# Reading a nanobody interface one edit at a time

The target is an antitoxin Xre/MbcA/ParS-like toxin-binding domain-containing protein from Pseudomonadota: MTENFAVQYSKVLKRATQVLGSREAAERWMAAPALGLERRRPIDMLSNAEDLEVLETFLGRIEYGVYH

The starting binder is a 117-residue nanobody: EVQLVESGGGLVQPGRSLTLSCAASGFTIIGYVVGWYRQAPGKQRELVAAILHVGTYYADSVKGRFTISRDNAKNSIYLQMNSLRPEDTALYYCAAVDIDYISIPYWGQGTQVTVSS

Co-folded model of the target and the binder:
Amino acid sequence: MTENFAVQYSKVLKRATQVLGSREAAERWMAAPALGLERRRPIDMLSNAEDLEVLETFLGRIEYGVYH
Amino acid sequence: EVQLVESGGGLVQPGRSLTLSCAASGFTIIGYVVGWYRQAPGKQRELVAAILHVGTYYADSVKGRFTISRDNAKNSIYLQMNSLRPEDTALYYCAAVDIDYISIPYWGQGTQVTVSS
């Protein structure tokens, strides 16, 4: 296991902090079910590459596609 | 000296319970992401459960059967394992990592859990 859960958590948390504006908001987002993720919590999506890609795509949509 | 010491493993019958303990010394677990991993012979080490800054994680294979907890006053981490199955047989490790510095995680030496008739 060259990258472990803690490394992926740190990477996604940093990205979510940039997108959501604060570390606290990112931490809460990671621990809560999201409708846009089929009601999965981001912390349940850190263990495989497919789910990690879904998370990055989702955050990208918030960052670049939410503004009208 | 920084140490994590696991205890509580043993040989148990299927359907029984065990509680694993992990005592930390030389540092405080407050502020760390902490967790339990396991490794069965010939398999890769897998994360079983973790306590994050907000929320807890469980692997699908243990959801509803295992509970991770932390006692900051005792500087200790616990894993309550209920309804044990033969596939839970593994060496169980506790780990702690400060994700803000992306350092090498602190690891314990492991405690063996064997679930067999």

The site combines a hydrophobic patch on the target's helices (F5, A6, Y9, I43) with polar residues such as S10, R23, E27 and D44, plus R41 in a loop. Numbering is sequential along each chain and follows no antibody scheme. Every structure and binding change here is computed by a model that assesses predicted interfaces; none is measured. Each step edits the current lead, the best design so far, and is compared with it.

## 1. T56Q

The binder's T56, in CDR2, makes a backbone hydrogen bond to target R41. Is T56Q expected to keep, gain or lose binding?

It is likely to keep it. The bond persists, probably because it does not depend on this side chain. The current lead retains T56.

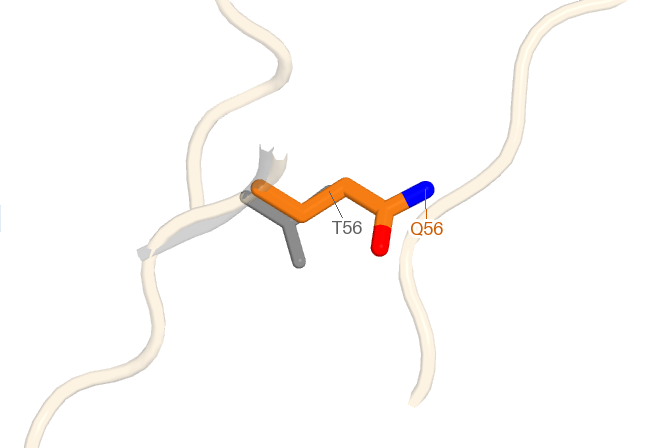
T56Q is shown with the old side chain gray and the new one orange; target residues, blue in other close-ups, are too distant to appear. Throughout, dashed lines are the polar contacts of just the one model drawn; the discussion ignores those that don't recur across predictions.

## 2. I99L and D100Y

In CDR3, I99 rests against target Y9 and S10, with a backbone hydrogen bond to S10, while D100 forms a salt bridge with target R23. True or false: I99L with D100Y weakens predicted binding.

True, and the pair is dropped. L99 touches target A6 and Y9 but loses S10, and Y100 only grazes R23. The binder's V33 also loses target Y9, and its H53 loses hydrogen bonds to target R23 and E27. Lost polar contacts may explain the decline, but neither edit is isolated.

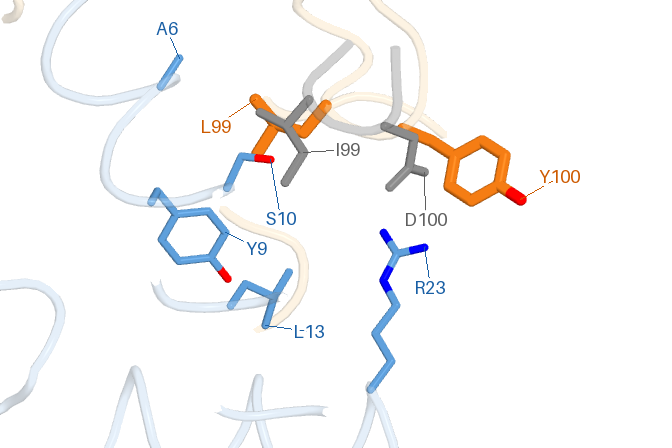
I99L and D100Y are shown with target A6, Y9, S10 and R23.

## 3. V97L

V97 in CDR3 sits against target A6. Does V97L cost us any predicted binding?

Yes, a great deal. The binder can no longer be placed reliably, perhaps because leucine is too long for this space. V97 stays.

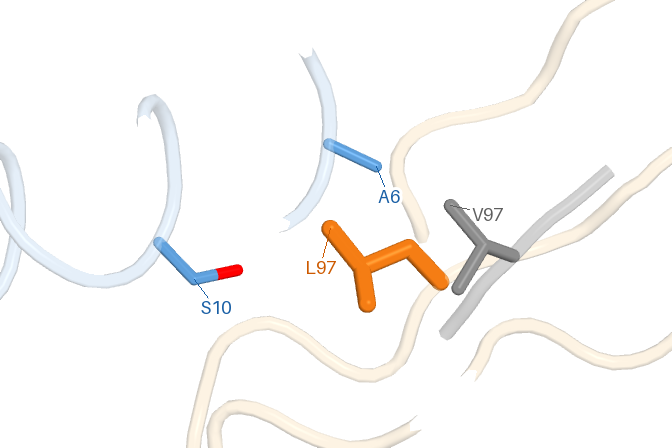
V97L is shown with target A6 and S10.

## 4. V54N

V54 in CDR2 touches target E27 and A31. Does V54N impair modelled binding?

Yes, severely, and no dependable bound arrangement emerges. A polar amide may be a poor substitute for valine's nonpolar surface. V54 stays.

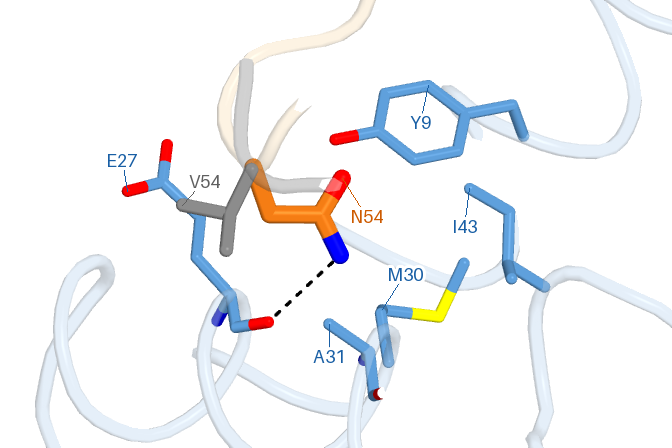
V54N is shown with target Y9, E27, M30, A31 and I43.

## 5. V33L and I99V

V33 in CDR1 touches target Y9, and the binder's I99 meets target Y9 and S10. Should we expect V33L with I99V to keep, gain or lose binding?

A gain is likely, and both edits enter the current lead. L33 reaches target F5 and A6, while V99 preserves isoleucine's contacts. The binder's Y57 gains target I43, and its I102 gains target S10. Binder L52, H53 and V54 lose target F5, R23 and A31, respectively. Better coverage of the hydrophobic patch may outweigh those losses.

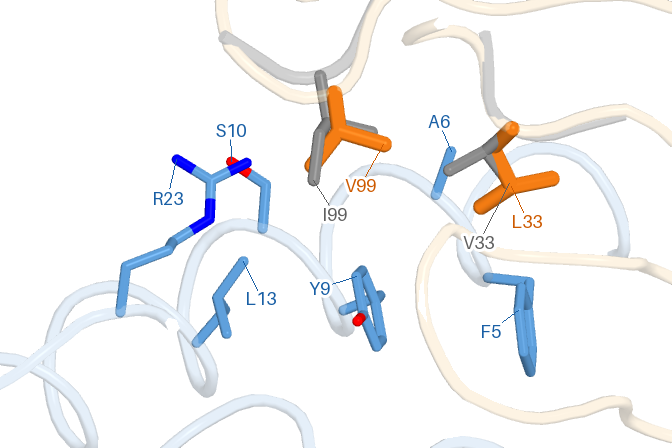
V33L and I99V are shown with target F5, A6, Y9 and S10.

## 6. G55A

G55 in CDR2 just brushes target A31. True or false: G55A makes a weaker binder in the model.

True, far weaker, with no convincing placement. The loop may need glycine's backbone freedom or lack room for a methyl group. G55 stays.

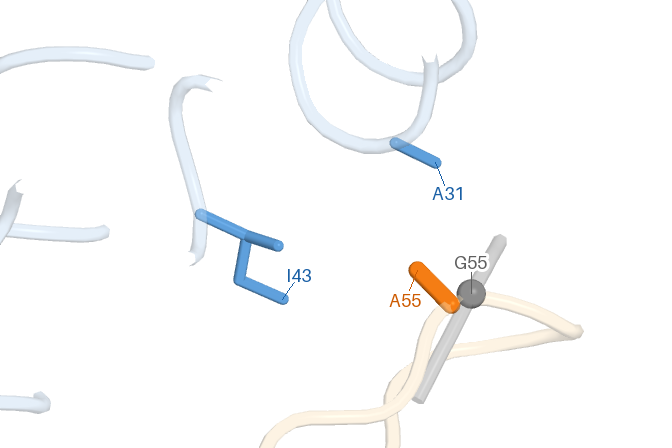
G55A is shown with target A31 and I43.

## 7. L33V and Y57R

The binder's L33 contacts target F5 and A6, and Y57 in CDR2 lies against target F5 and I43. Does L33V with Y57R cost us predicted binding?

Yes, heavily, and the complex becomes uncertain. Both edits could thin the hydrophobic cover over F5, but this step cannot separate them. Neither is kept.

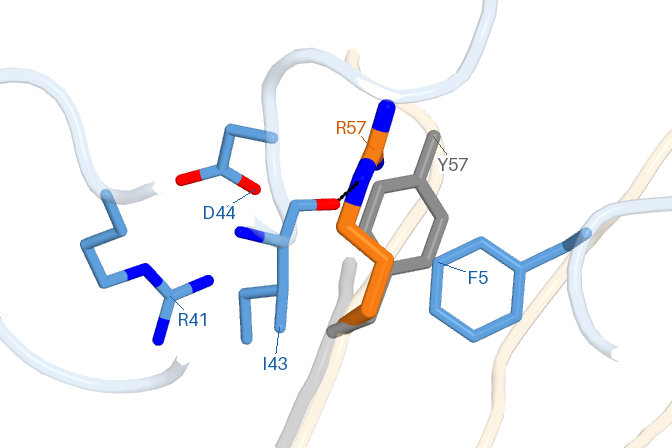
Y57R is shown with target F5, R41, I43 and D44.

## 8. Y57R

Does Y57R alone, replacing the ring that meets target F5 and I43, impair computed binding?

Yes, sharply, again leaving the binder's position unresolved. This edit could therefore account for the previous loss. A flexible, charged side chain probably cannot replace the ring's packing. Y57 stays.

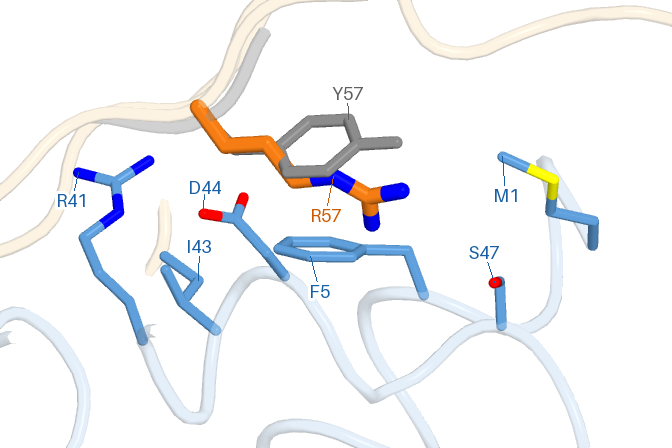
Y57R is shown with target M1, F5, R41, I43, D44 and S47.

## 9. V54T and V99T

The binder's V54 touches target E27, while its V99 meets target Y9 and S10. Is V54T with V99T expected to keep, gain or lose binding?

A large loss is predicted, with no reliable complex. Threonine resembles valine in shape, so burying a hydroxyl at either position may be the problem. Both valines stay.

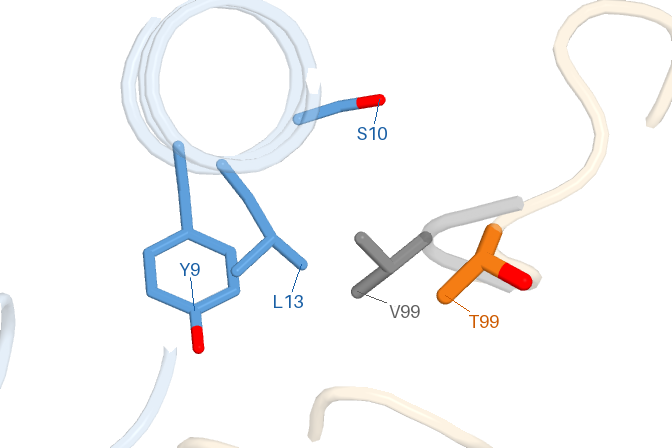
V99T is laid onto the earlier design's pose beside target Y9, S10 and L13.

## 10. P105E

P105 in CDR3 has no consistent contact with the target. True or false: P105E weakens predicted binding.

False, it is predicted to bind more strongly, and E105 joins the current lead. It now touches target M1, while the binder's I102 loses target S10. Glutamate's reach may help, as may releasing proline's backbone constraint.

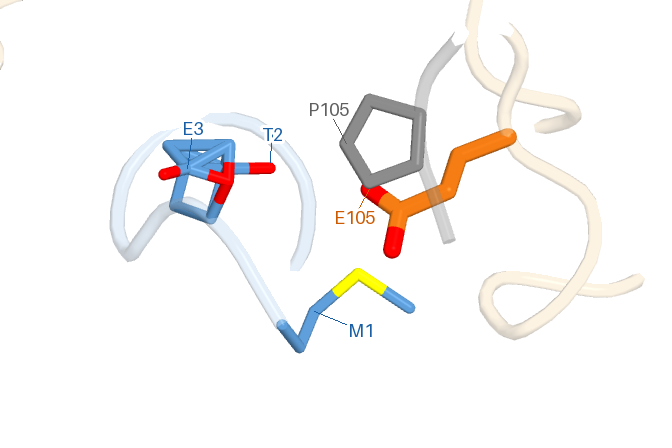
P105E is shown with target M1, T2 and E3.

## 11. L33R and D100E

In the current lead, L33 touches target F5, A6 and Y9, and D100 pairs with target R23. Does L33R with D100E cost us modelled binding?

Yes, a great deal, and no trustworthy arrangement remains. D100E preserves charge, so arginine in the hydrophobic patch is the likelier culprit, though neither edit is tested alone. Both are discarded.

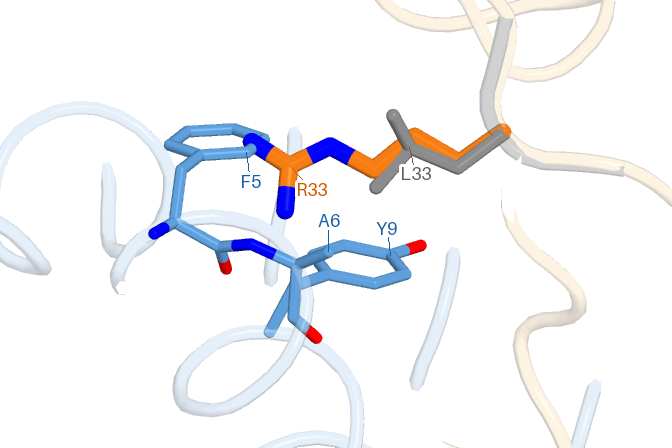
L33R is laid onto the earlier design's pose beside target F5, A6 and Y9.

## 12. V99I

The binder's V99 touches target Y9 and makes a backbone hydrogen bond to target S10. Does V99I impair predicted binding?

No, it is about unchanged, and V99 stays. Isoleucine keeps both contacts and adds packing against S10. This near tie suggests that V33L supplies the gain in step 5.

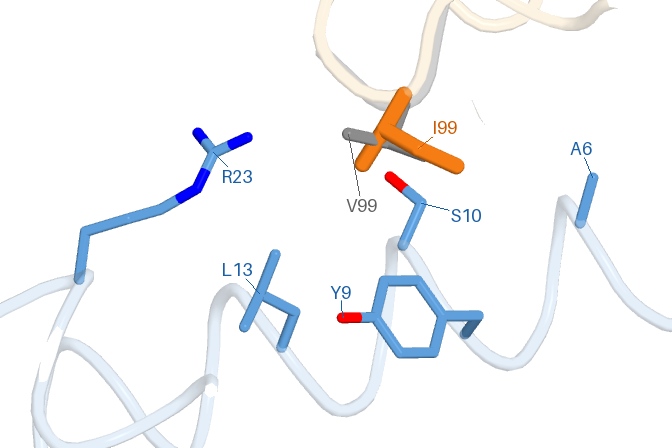
V99I is shown with target A6, Y9, S10 and L13.

## 13. L52I

L52 in CDR2 nestles against target Y9 and I43. Would you expect L52I to keep, gain or lose binding?

It is likely to lose a great deal, so it is dropped. I52 touches the same residues, while binder H53 loses its hydrogen bond to target E27 and binder Y57 gains target D44. The altered shape may shift CDR2, but these contacts hardly explain so large a loss.

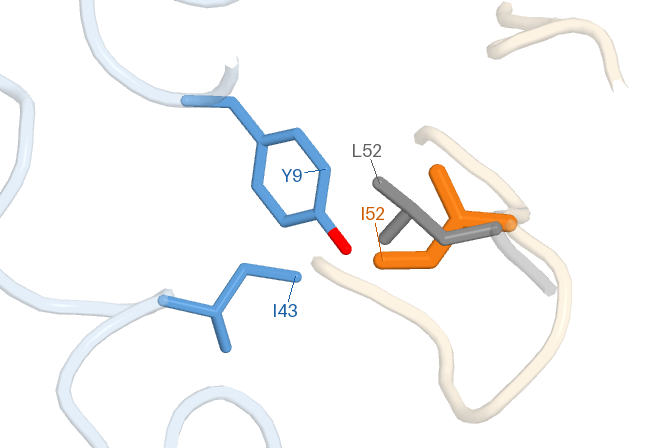
L52I is shown with target Y9 and I43.

## 14. E105R

The binder's E105 rests against target M1. True or false: E105R weakens computed binding.

True, so E105 stays. R105 only skims target E3 and V7, and the binder's framework Y37 loses contact with target E3. Arginine may be too long, or its charge may suit the target's amino terminus poorly.

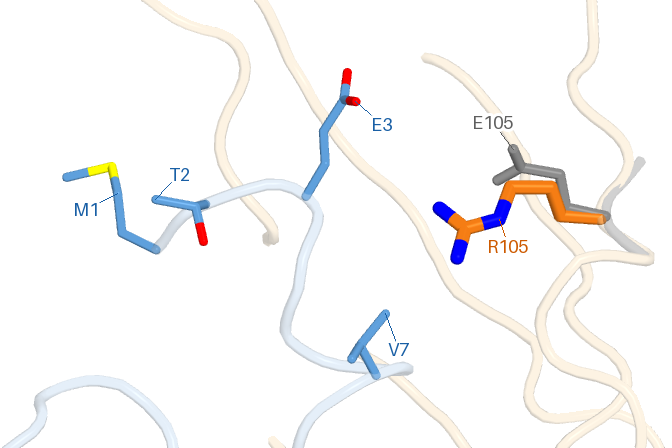
E105R is shown with target M1, T2, E3 and V7.

## 15. L52V

The binder's L52 still contacts target Y9 and I43. Does L52V cost us any predicted binding?

No, binding is predicted to improve, and V52 enters the current lead. It keeps Y9 and gives up I43, so contacts alone do not explain the gain. Valine branches like isoleucine, which suggests that its smaller size is what lets it fit.

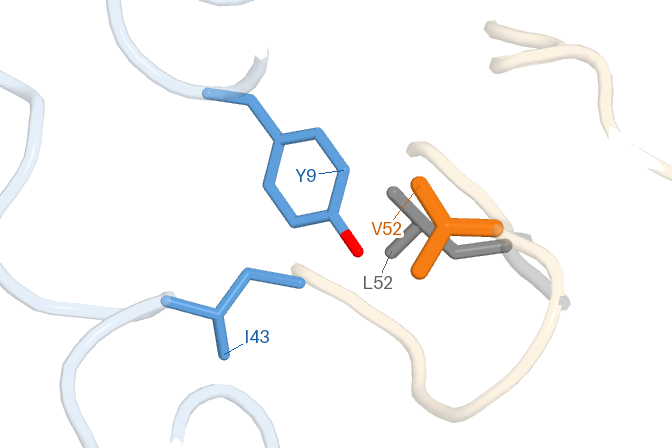
L52V is shown with target Y9 and I43.

## 16. L33Y and Y57L

The binder's L33 covers target F5, A6 and Y9, and its Y57 now meets target F5, I43 and D44. Does L33Y with Y57L impair modelled binding?

Yes, severely, with no credible placement. Crowding at position 33, loss of the ring at 57, or both could be responsible. Neither edit is kept.

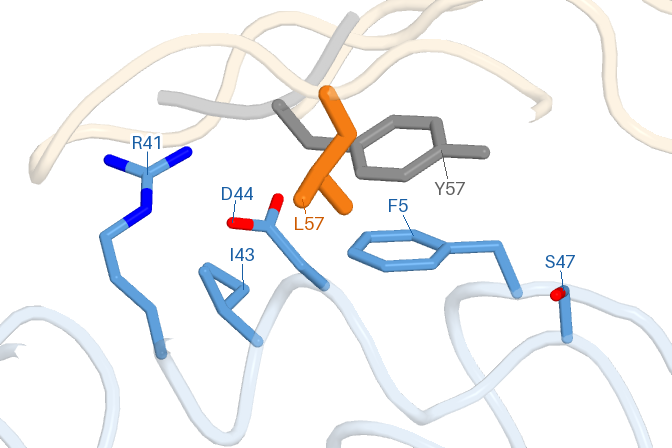
Y57L is shown with target F5, R41, I43 and D44.

## 17. L33D

L33D replaces the leucine facing target F5, A6 and Y9. Is it expected to keep, gain or lose binding?

A large loss is expected, and the model cannot settle on a complex. Short, charged aspartate is probably costly to bury against this patch. L33 stays.

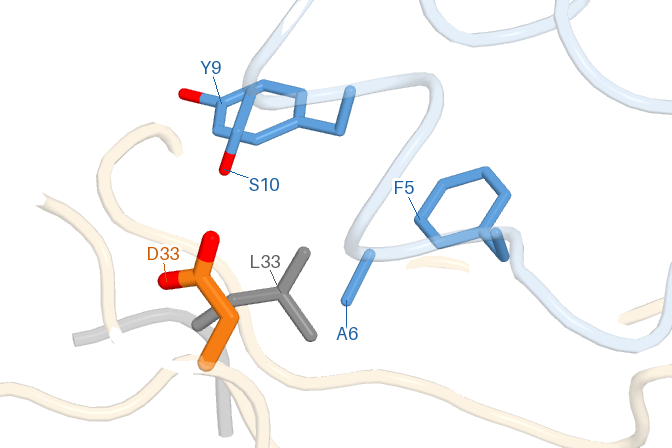
L33D is shown with target F5, A6, Y9 and S10.

## 18. L33Y

True or false: L33Y alone, at that same contact with target F5, A6 and Y9, weakens predicted binding.

True, by a wide margin, so L33 stays. Of those partners, Y33 retains only A6. The ring is probably too bulky, which could also account for step 16.

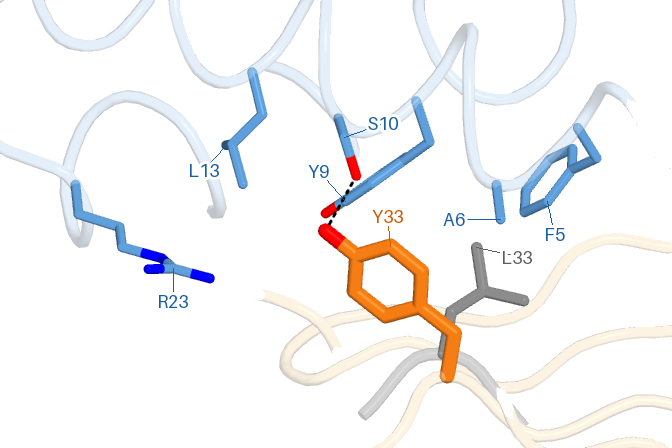
L33Y is shown with target F5, A6, Y9 and S10.

## What the predictions favor

The best design, from step 15, carries V33L, L52V, I99V and P105E. It has a confidently modelled interface and is predicted to bind far better than the start.

Its sequence is: EVQLVESGGGLVQPGRSLTLSCAASGFTIIGYLVGWYRQAPGKQRELVAAIVHVGTYYADSVKGRFTISRDNAKNSIYLQMNSLRPEDTALYYCAAVDVDYISIEYWGQGTQVTVSS

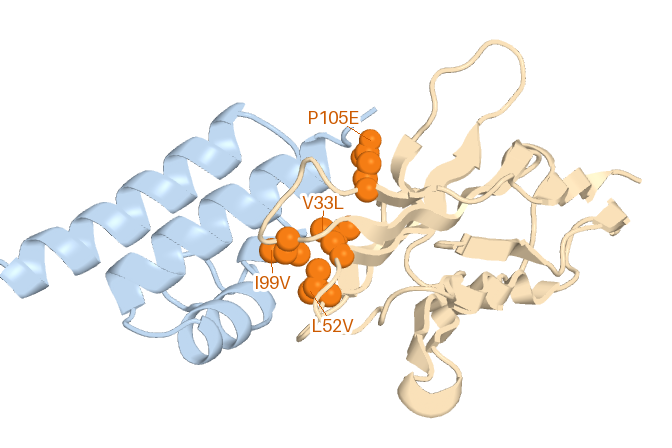
The final complex shows the target in pale blue, the binder in pale orange and side chains that differ from the start as orange spheres.

The predictions favor closely fitted nonpolar side chains over the target's F5, A6, Y9 and I43. On the binder, that means leucine at 33, valine at 52 and 97, tyrosine at 57, and valine or isoleucine at 99. Framework L47, never edited, also touches target F5.

Around that core, they favor binder V54 against target E27, glycine at 55, and E105, which in the final design hydrogen-bonds to the backbone of target M1. Binder H53 and D100 pair with target E27 and R23, though neither is tested alone. Binder position 56 keeps its backbone bond to target R41 with either threonine or glutamine.

The predictions disfavor charge or a bulky ring at binder position 33, arginine at 57 or 105, asparagine at 54 and alanine at 55. Even conservative edits such as V97L and L52I carry large predicted costs, so shape appears to matter here as much as hydrophobicity.